The binder covers a mixed surface on a putative gamma-glutamylcyclotransferase from Methanocella, where helices, strands and loops present aromatic and aliphatic side chains among acidic and basic ones.

Target sequence: MFNTIFVYGTLRDPDVLSRLLRRVPPMKPARVEGYRKYFDHDAGYPMAIKEKGSVIEGALMTGIGSRDLSTLDDYEGVRKGLYKRITVQVLPAGSKTPVEAFMYVKGSSGDL

The starting design, an 81-residue minibinder: MKLRPIRIRFRNDKGEINVKVHPFSNSKDFLIARARAVLKSIAEEEGSSNVEVEIEFNGKKREAKSVEEALRIVEELIESA

Predicted structure:
């Protein structure tokens, strides 16, 4: 059982993936509509928020088992509310047919 | 023991960004990966020319004059904890 993740920030970095997963999973260019990427000056890294009409360019990362997914959730601080993992429709480069993937977006400690 | 946050103060001609990178787990590898990724992210956003980077971890302060040097220092400081 393998998951697909749309990545647009630090998880695109092979150095990060090697340290976390001990491999660099396959990635191919993709985009997600309805979200905007921005640099969060308090956190020092990119985040995504829902915004009608906006697009994020990134990549689809594949071959992610449940153990690896757990590791990525820890890296993204999901349990601490830094990011949250959602399901979105993603357009692979050169395709008109979206695929379902996970995506990390801005978490909100205030949305508890 | 329990890992502490690492603080990065990045300064160049355009301004200064000061962030605290939290370890979310007690893994040195996770903190190194995150701190290095944050530093690269800041450099991409602000530019990597004429930078001064101060890194503070466990009461030690180190300074770097390049992004490459700062990336090395982040790893050195956390590994030696």
């Amino acid at each position: 059982m393998f998951n697909t993740i749309f990545v647009y920030g630090t998880l695109r970095d092979p150095d990060v993936l090697s340290r976390l997963l001990r491999r660099v999973p396959p990635m191919k260019p993709a985009r997600v509509e309805g979200y905007r990427k921005y640099f969060d000056h308090d956190a020092g890294y990119p985040m995504a928020i829902k915004e009608k009409g906006s697009v994020i360019e990134g990549a689809l990362m594949t071959g992610i088992g449940s153990r690896d997914l757990s590791t990525l959730d820890d890296y993204e601080g999901v349990r601490k509310g830094l990011y949250k993992r959602i399901t979105v429709q993603v357009l692979p480069a050169g395709s008109k047919t979206p695929v379902e993937a996970f995506m990390y977006v801005k978490g909100s400690s205030g949305d508890l | 023991m329990k890992l502490r946050p690492i603080r990065i103060r990045f300064r160049n001609d355009k301004g200064e960004i000061n962030v605290k990178v939290h370890p979310f787990s007690n893994s040195k590898d996770f903190l190194i990966a995150r701190a290095r990724a944050v530093l690269k992210s800041i450099a991409e956003e602000e530019g990597s020319s004429n930078v001064e980077v101060e890194i503070e971890f466990n009461g030690k302060k180190r300074e770097a004059k390049s992004v490459e040097e700062a990336l090395r220092i982040v790893e050195e400081l956390i590994e030696s904890a």

All structures and outcomes here come from a structural model, so they are plausible predictions that remain untested. Each variant is made from the current lead, initially the starting design. Residues are the binder's unless marked as the target's.

## Variant 1

Ile17 touches target Phe39 and His41, Phe24 touches target Gly77, Lys80 and Leu82, and Arg36 pairs with target Asp15. What happens with glutamate, glycine and tyrosine in their respective places?

Result: Predicted affinity decreases. Tyr36 hydrogen-bonds to target Asp15, but Glu17 and Gly24 only graze the surface. Losing two hydrophobic contact patches probably contributes.

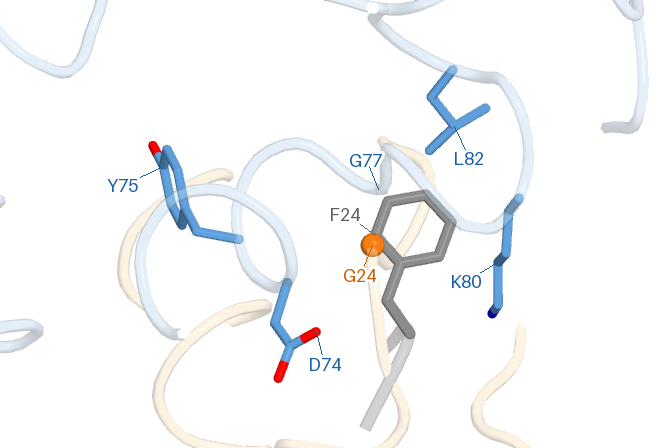
Glycine (orange) in place of Phe24 (gray), with target Asp74, Tyr75, Gly77, Lys80 and Leu82 (blue). Here and below, any dashes link polar atoms that lie close in one sampled model; a bond that most other predictions lack is treated as absent in the text.

## Variant 2

Glu46 only brushes target His41. Does lysine in its place matter?

Result: Predicted binding is essentially unchanged. Lysine is equally peripheral, which may explain the indifference to charge. The mutation is not kept.

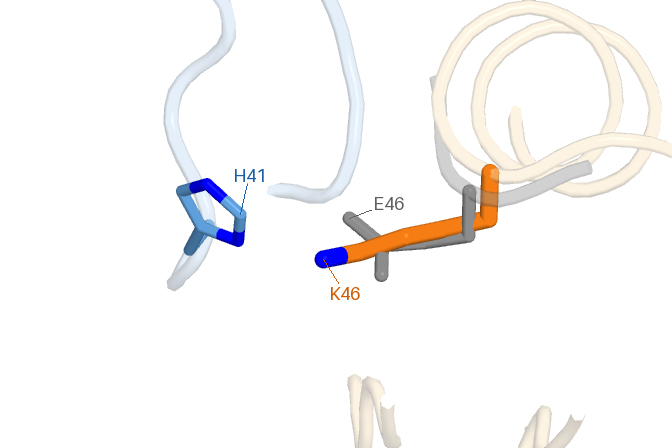
Lysine in place of Glu46, near target His41.

## Variant 3

Val19, on the second strand, rests against target Ala43. What does isoleucine in its place do?

Result: The variant scores about level with the current lead, which stays. The longer side chain also reaches target Gly44, apparently too small a gain to matter.

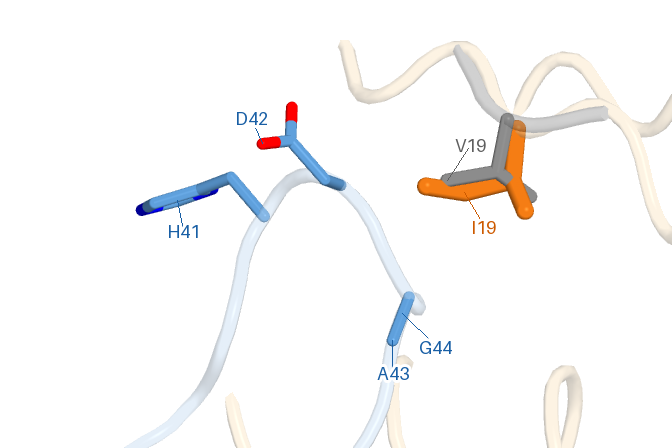
Isoleucine in place of Val19, with target His41, Asp42, Ala43 and Gly44.

## Variant 4

In the first helix, Asp29 has no stable partner, Phe30 touches target Leu20, Thr71, Asp74 and Tyr75, and Glu45 touches target Phe39. How do tyrosine, proline and aspartate fare in their respective places?

Result: The combination is computed to be unfavorable. Pro30 retains only target Leu20, and the other new residues make little contact. Proline may also strain the helix.

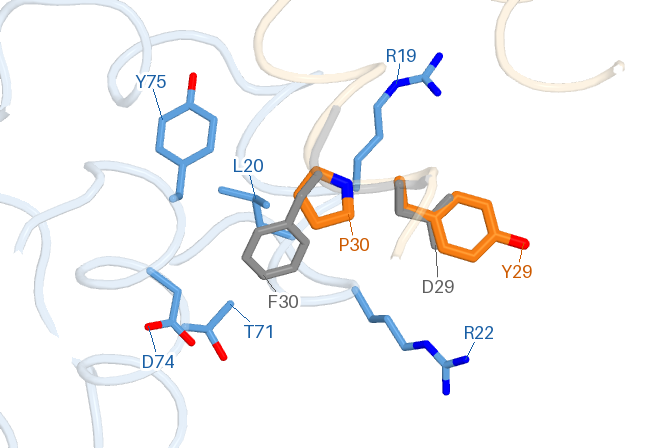
Proline in place of Phe30 and tyrosine in place of Asp29, near target Arg19, Leu20 and Tyr75.

## Variant 5

Phe24 lies against target Gly77, Lys80 and Leu82, and Phe30 against the target's Leu20 patch. What if both become tyrosine, with aspartate in place of Glu45 beside target Phe39?

Result: Predicted binding is reduced. Tyr24 gains a backbone hydrogen bond to target Lys80 but packs less widely, Tyr30 loses target Thr71, and Asp45 disengages. The added hydroxyls may suit these patches poorly.

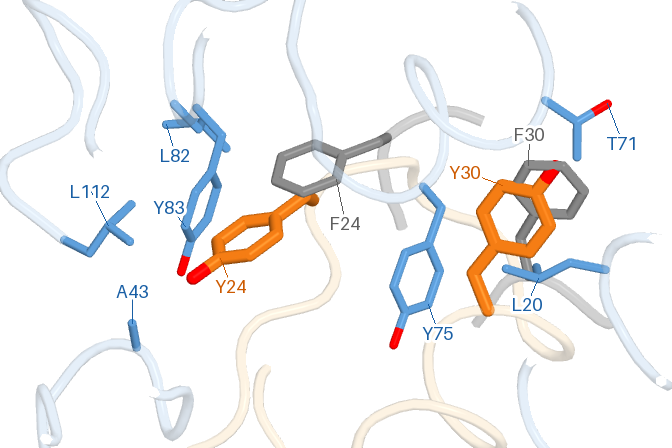
Tyrosines in place of Phe24 and Phe30, near target Leu20, Tyr75 and Leu82.

## Variant 6

Ser41 sits against target Tyr45. What follows from aspartate in its place?

Result: Predicted affinity hardly moves, and serine stays. Asp41 forms a salt bridge with target Arg12, perhaps offset by its lost packing against target Tyr45.

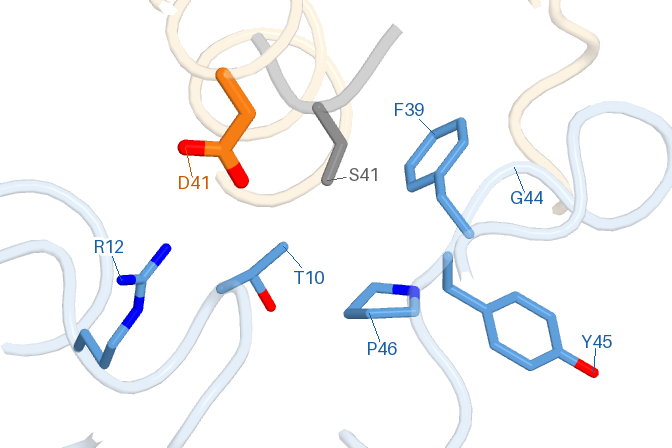
Aspartate in place of Ser41, near target Arg12, Phe39 and Tyr45.

## Variant 7

Arg34 hydrogen-bonds to target Tyr45 and the target's Tyr75 backbone, and pairs with target Glu76. Ala37 touches target Thr10, while Lys40 pairs with target Asp13 and Asp15. What of glutamine, serine and isoleucine in their respective places?

Result: This variant is predicted to bind far worse. Ser37 gains a hydrogen bond to target Tyr75, but positions 34 and 40 lose their salt bridges. These acidic sites probably need positive partners.

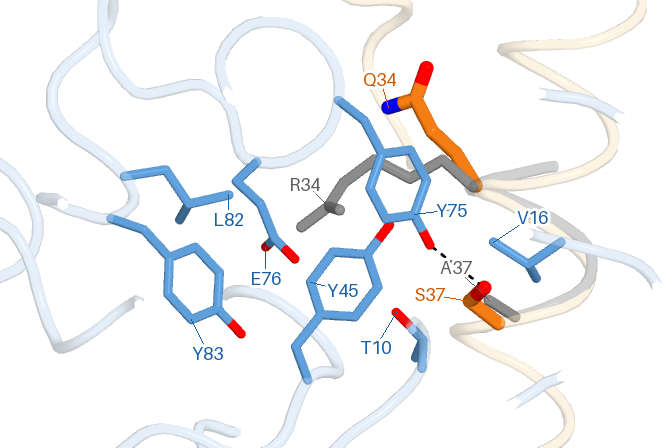
Glutamine in place of Arg34 and serine in place of Ala37, near target Thr10, Tyr45, Tyr75 and Glu76.

## Variant 8

Phe30 covers the target's Leu20 patch, Ser41 meets target Tyr45, and Glu45 meets target Phe39. How do tryptophan, threonine and aspartate, respectively, compare?

Result: The variant scores below the current lead. Trp30 holds only target Tyr75, suggesting that its double ring fits poorly. Thr41 touches target Phe39, which Asp45 leaves.

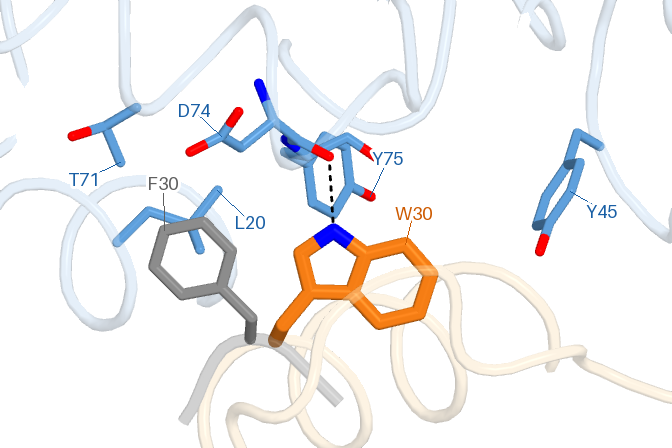
Tryptophan in place of Phe30, near target Leu20, Asp74 and Tyr75.

## Variant 9

Phe30 contacts target Leu20, Thr71, Asp74 and Tyr75. What does isoleucine in its place do alone?

Result: Predicted affinity increases, making this the current lead. Ile30 keeps target Leu20, Asp74 and Tyr75, while nearby Ala33 gains target Leu20 and Tyr75. A more compact hydrophobic side chain may let the helix settle closer.

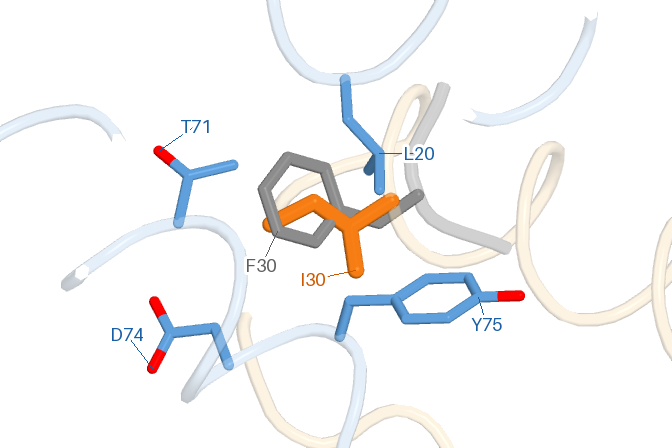
Isoleucine in place of Phe30, with target Leu20, Thr71, Asp74 and Tyr75.

## Variant 10

Ser25 skims target Asp74, Ile30 touches target Leu20, Asp74 and Tyr75, and Arg34 hydrogen-bonds to target Tyr45 and Tyr75. What if they become leucine, valine and tyrosine, respectively?

Result: Predicted binding is greatly reduced. Leu25 reaches target Asp74, but Val30 keeps only target Leu20, and Tyr34 meets target Tyr75 without arginine's hydrogen bonds. Both losses plausibly contribute.

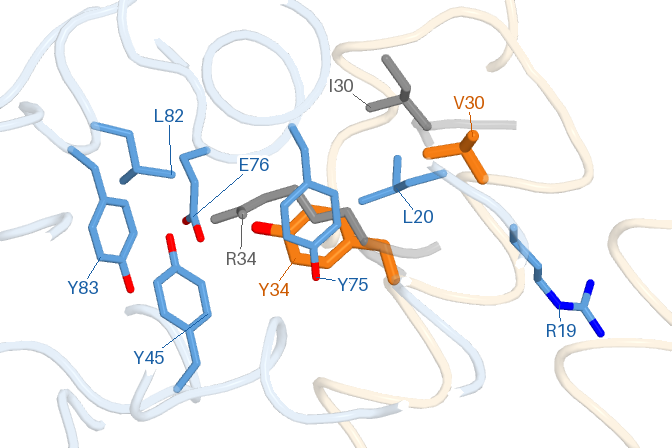
Tyrosine in place of Arg34 and valine in place of Ile30, near target Leu20, Tyr45 and Tyr75.

## Variant 11

Val19 now lightly touches target residues 41–44, Phe24 covers the patch around target Leu82, and Lys40 pairs with target Asp13 and Asp15. What do threonine, histidine and glutamate do in their respective places?

Result: Together they are computed to be unfavorable. Thr19 and His24 hydrogen-bond to the target backbone, but lost packing at 24 and repulsion between Glu40 and target Asp13 probably outweigh this.

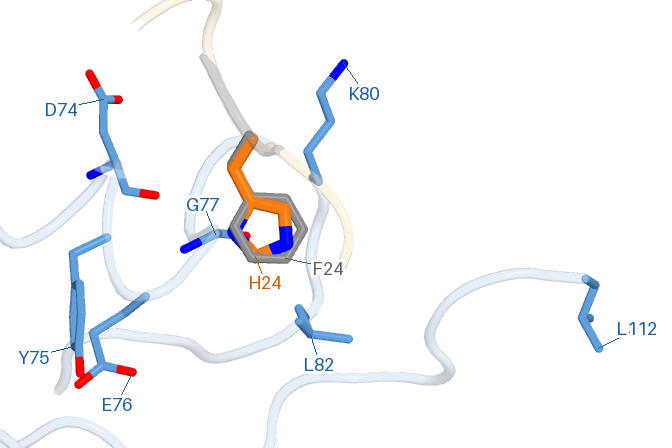
Histidine in place of Phe24, near target Asp74, Gly77 and Leu82.

## Variant 12

Ala37 touches target Thr10, Glu45 touches target Phe39, and Glu75, in the second helix, pairs with target Arg19. How do methionine, aspartate and glutamine fare in their respective places?

Result: Predicted affinity decreases sharply. Met37 adds target Asp13 and Val16, yet Ile17 loses its packing, and Gln75 trades a salt bridge for a hydrogen bond. Methionine's bulk may wedge the surfaces apart.

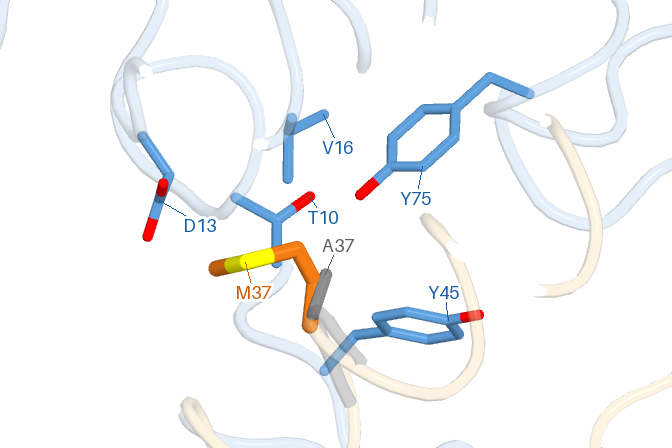
Methionine in place of Ala37, near target Thr10, Asp13 and Val16.

## Variant 13

Asp29 now pairs with target Arg22, Arg34 hydrogen-bonds to target Tyr45 and Tyr75, and Arg36 lies by target Asp15 and Arg19. What happens with isoleucine, tryptophan and aspartate, respectively?

Result: The design is predicted to bind worse. Asp36 pairs with target Arg19, but Ile29 makes little contact, and Trp34 meets both target tyrosines without hydrogen bonds. Packing alone seems insufficient at 34.

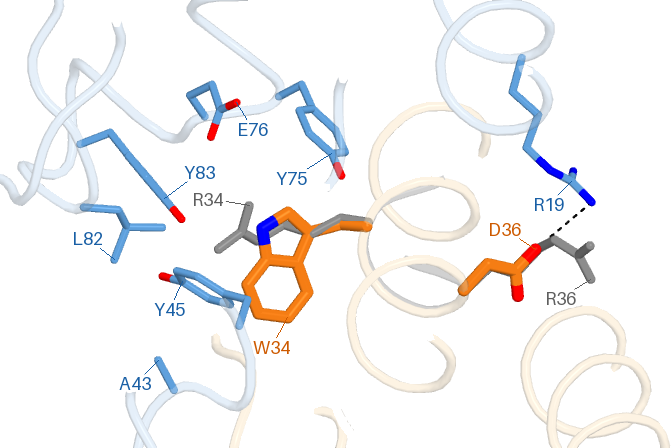
Tryptophan in place of Arg34 and aspartate in place of Arg36, near target Arg19, Tyr45 and Tyr75.

## Variant 14

Arg34 engages target Tyr45 and Tyr75, Arg36 pairs with target Asp15 beside the target's like-charged Arg19, and Ala37 touches target Thr10. What about lysine, valine and glycine in their respective places?

Result: Predicted binding is improved, and all three mutations join the current lead. Lys34 keeps the hydrogen bond to the target's Tyr75 backbone and pairs with target Glu76. Val36 and Gly37 make little contact, while Asp29 pairs with target Arg19. Keeping the charge at 34 while easing repulsion at 36 may help, though no mutation is tested alone.

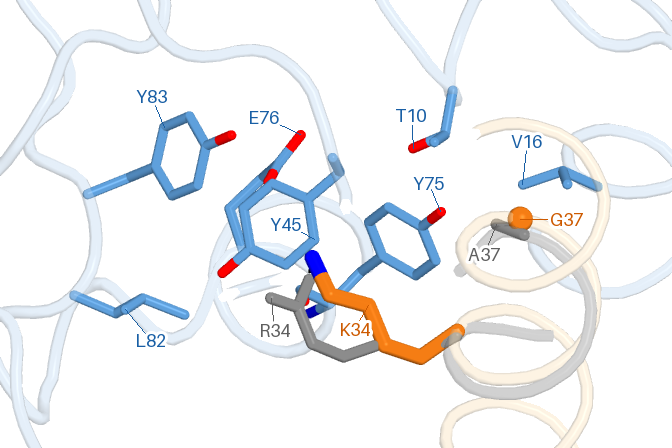
Lysine in place of Arg34 and glycine in place of Ala37, near target Thr10, Tyr75 and Glu76.

## Variant 15

Ile17 touches target Phe39 and His41, Glu45 touches target Phe39, and Glu79 pairs with target Arg19. What if they become methionine, aspartate and arginine, respectively?

Result: Predicted affinity stays about the same, and none is kept. Met17 and Asp45 preserve their positions' contacts. Arg79 loses the salt bridge, which appears dispensable here.

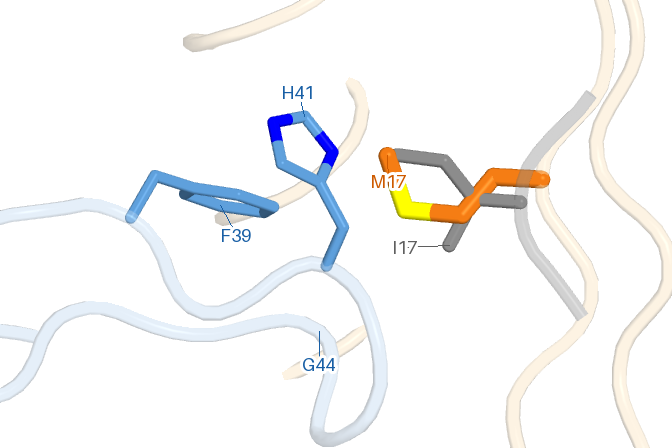
Methionine in place of Ile17, with target Phe39, His41 and Gly44.

## Variant 16

Ala33 lies against target Arg19, Leu20 and Tyr75. What does valine in its place do?

Result: The variant scores far below the current lead. Val33 exchanges target Leu20 for target Val16, and Asp29 and Ile30 lose contacts. The branched side chain probably props the helix away from the surface.

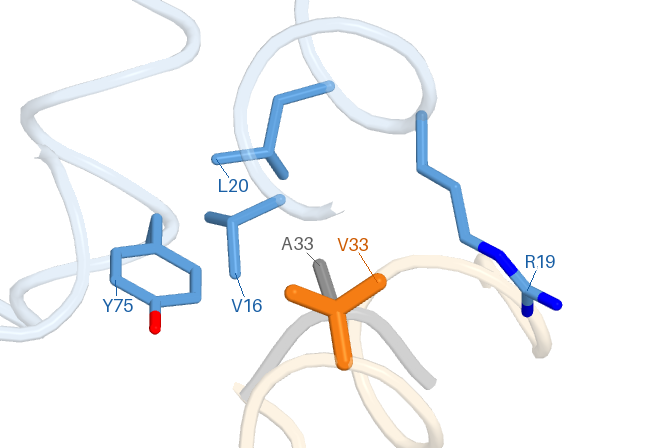
Valine in place of Ala33, with target Val16, Arg19, Leu20 and Tyr75.

## Variant 17

Asn18 has no stable partner, Phe24 touches target Gly77, Lys80 and Leu82, and Ser25 skims target Asp74. How do serine, leucine and valine fare in their respective places?

Result: The set is computed to be favorable and is carried forward. Leu24 keeps target Leu82, Val25 settles against target Asp74, and Ser18 grazes target His41. Aliphatic side chains may suit this loop, but several contacts disappear, so the gain is not clearly explained.

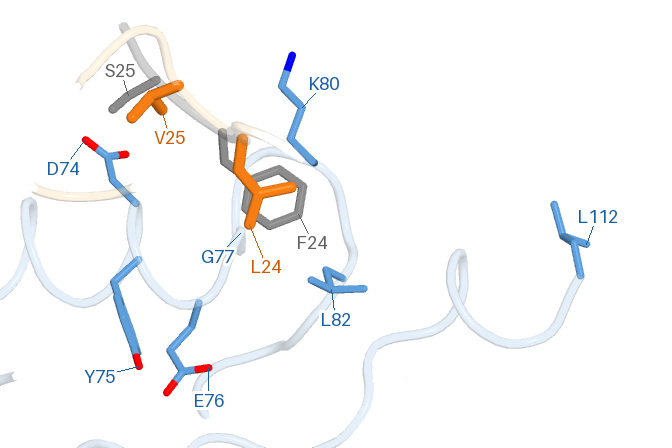
Leucine in place of Phe24 and valine in place of Ser25, near target Asp74, Lys80 and Leu82.

## The final design

Variant 17 is the best overall, predicted to bind far better than the start through a confidently modelled interface. It carries Ser18, Leu24, Val25, Ile30, Lys34, Val36 and Gly37.

Final sequence: MKLRPIRIRFRNDKGEISVKVHPLVNSKDILIAKAVGVLKSIAEEEGSSNVEVEIEFNGKKREAKSVEEALRIVEELIESA

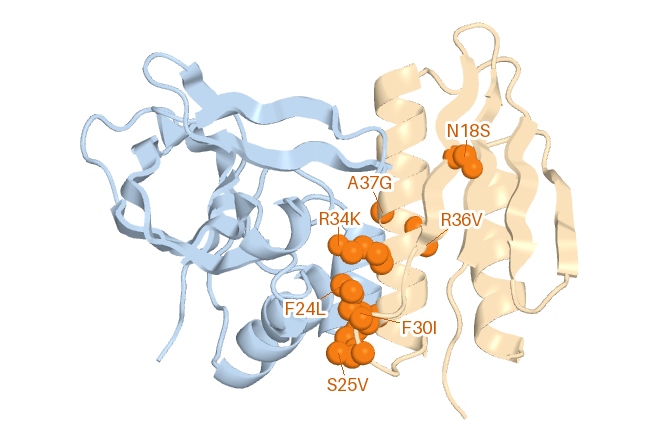
The final complex, with the target pale blue, the binder pale orange and the mutated side chains as orange spheres.

The predictions favor a first helix lying close against target Leu20, Tyr45 and Tyr75. The clearest evidence, from single mutations, supports hydrophobic isoleucine at 30 and small alanine at 33. Combined mutations suggest glycine or alanine at 37, and positive side chains at 34 and 40, facing target Glu76 and the target's Asp13–Asp15 pair, respectively. Around this helix, the favored designs keep hydrophobic residues at 17, against target Phe39 and His41, and at 24, against target Leu82, with acidic residues near target Arg19.

The predictions argue against added bulk at 33 or 37, proline or aromatic rings at 30, and loss of positive charge at 34 or 40.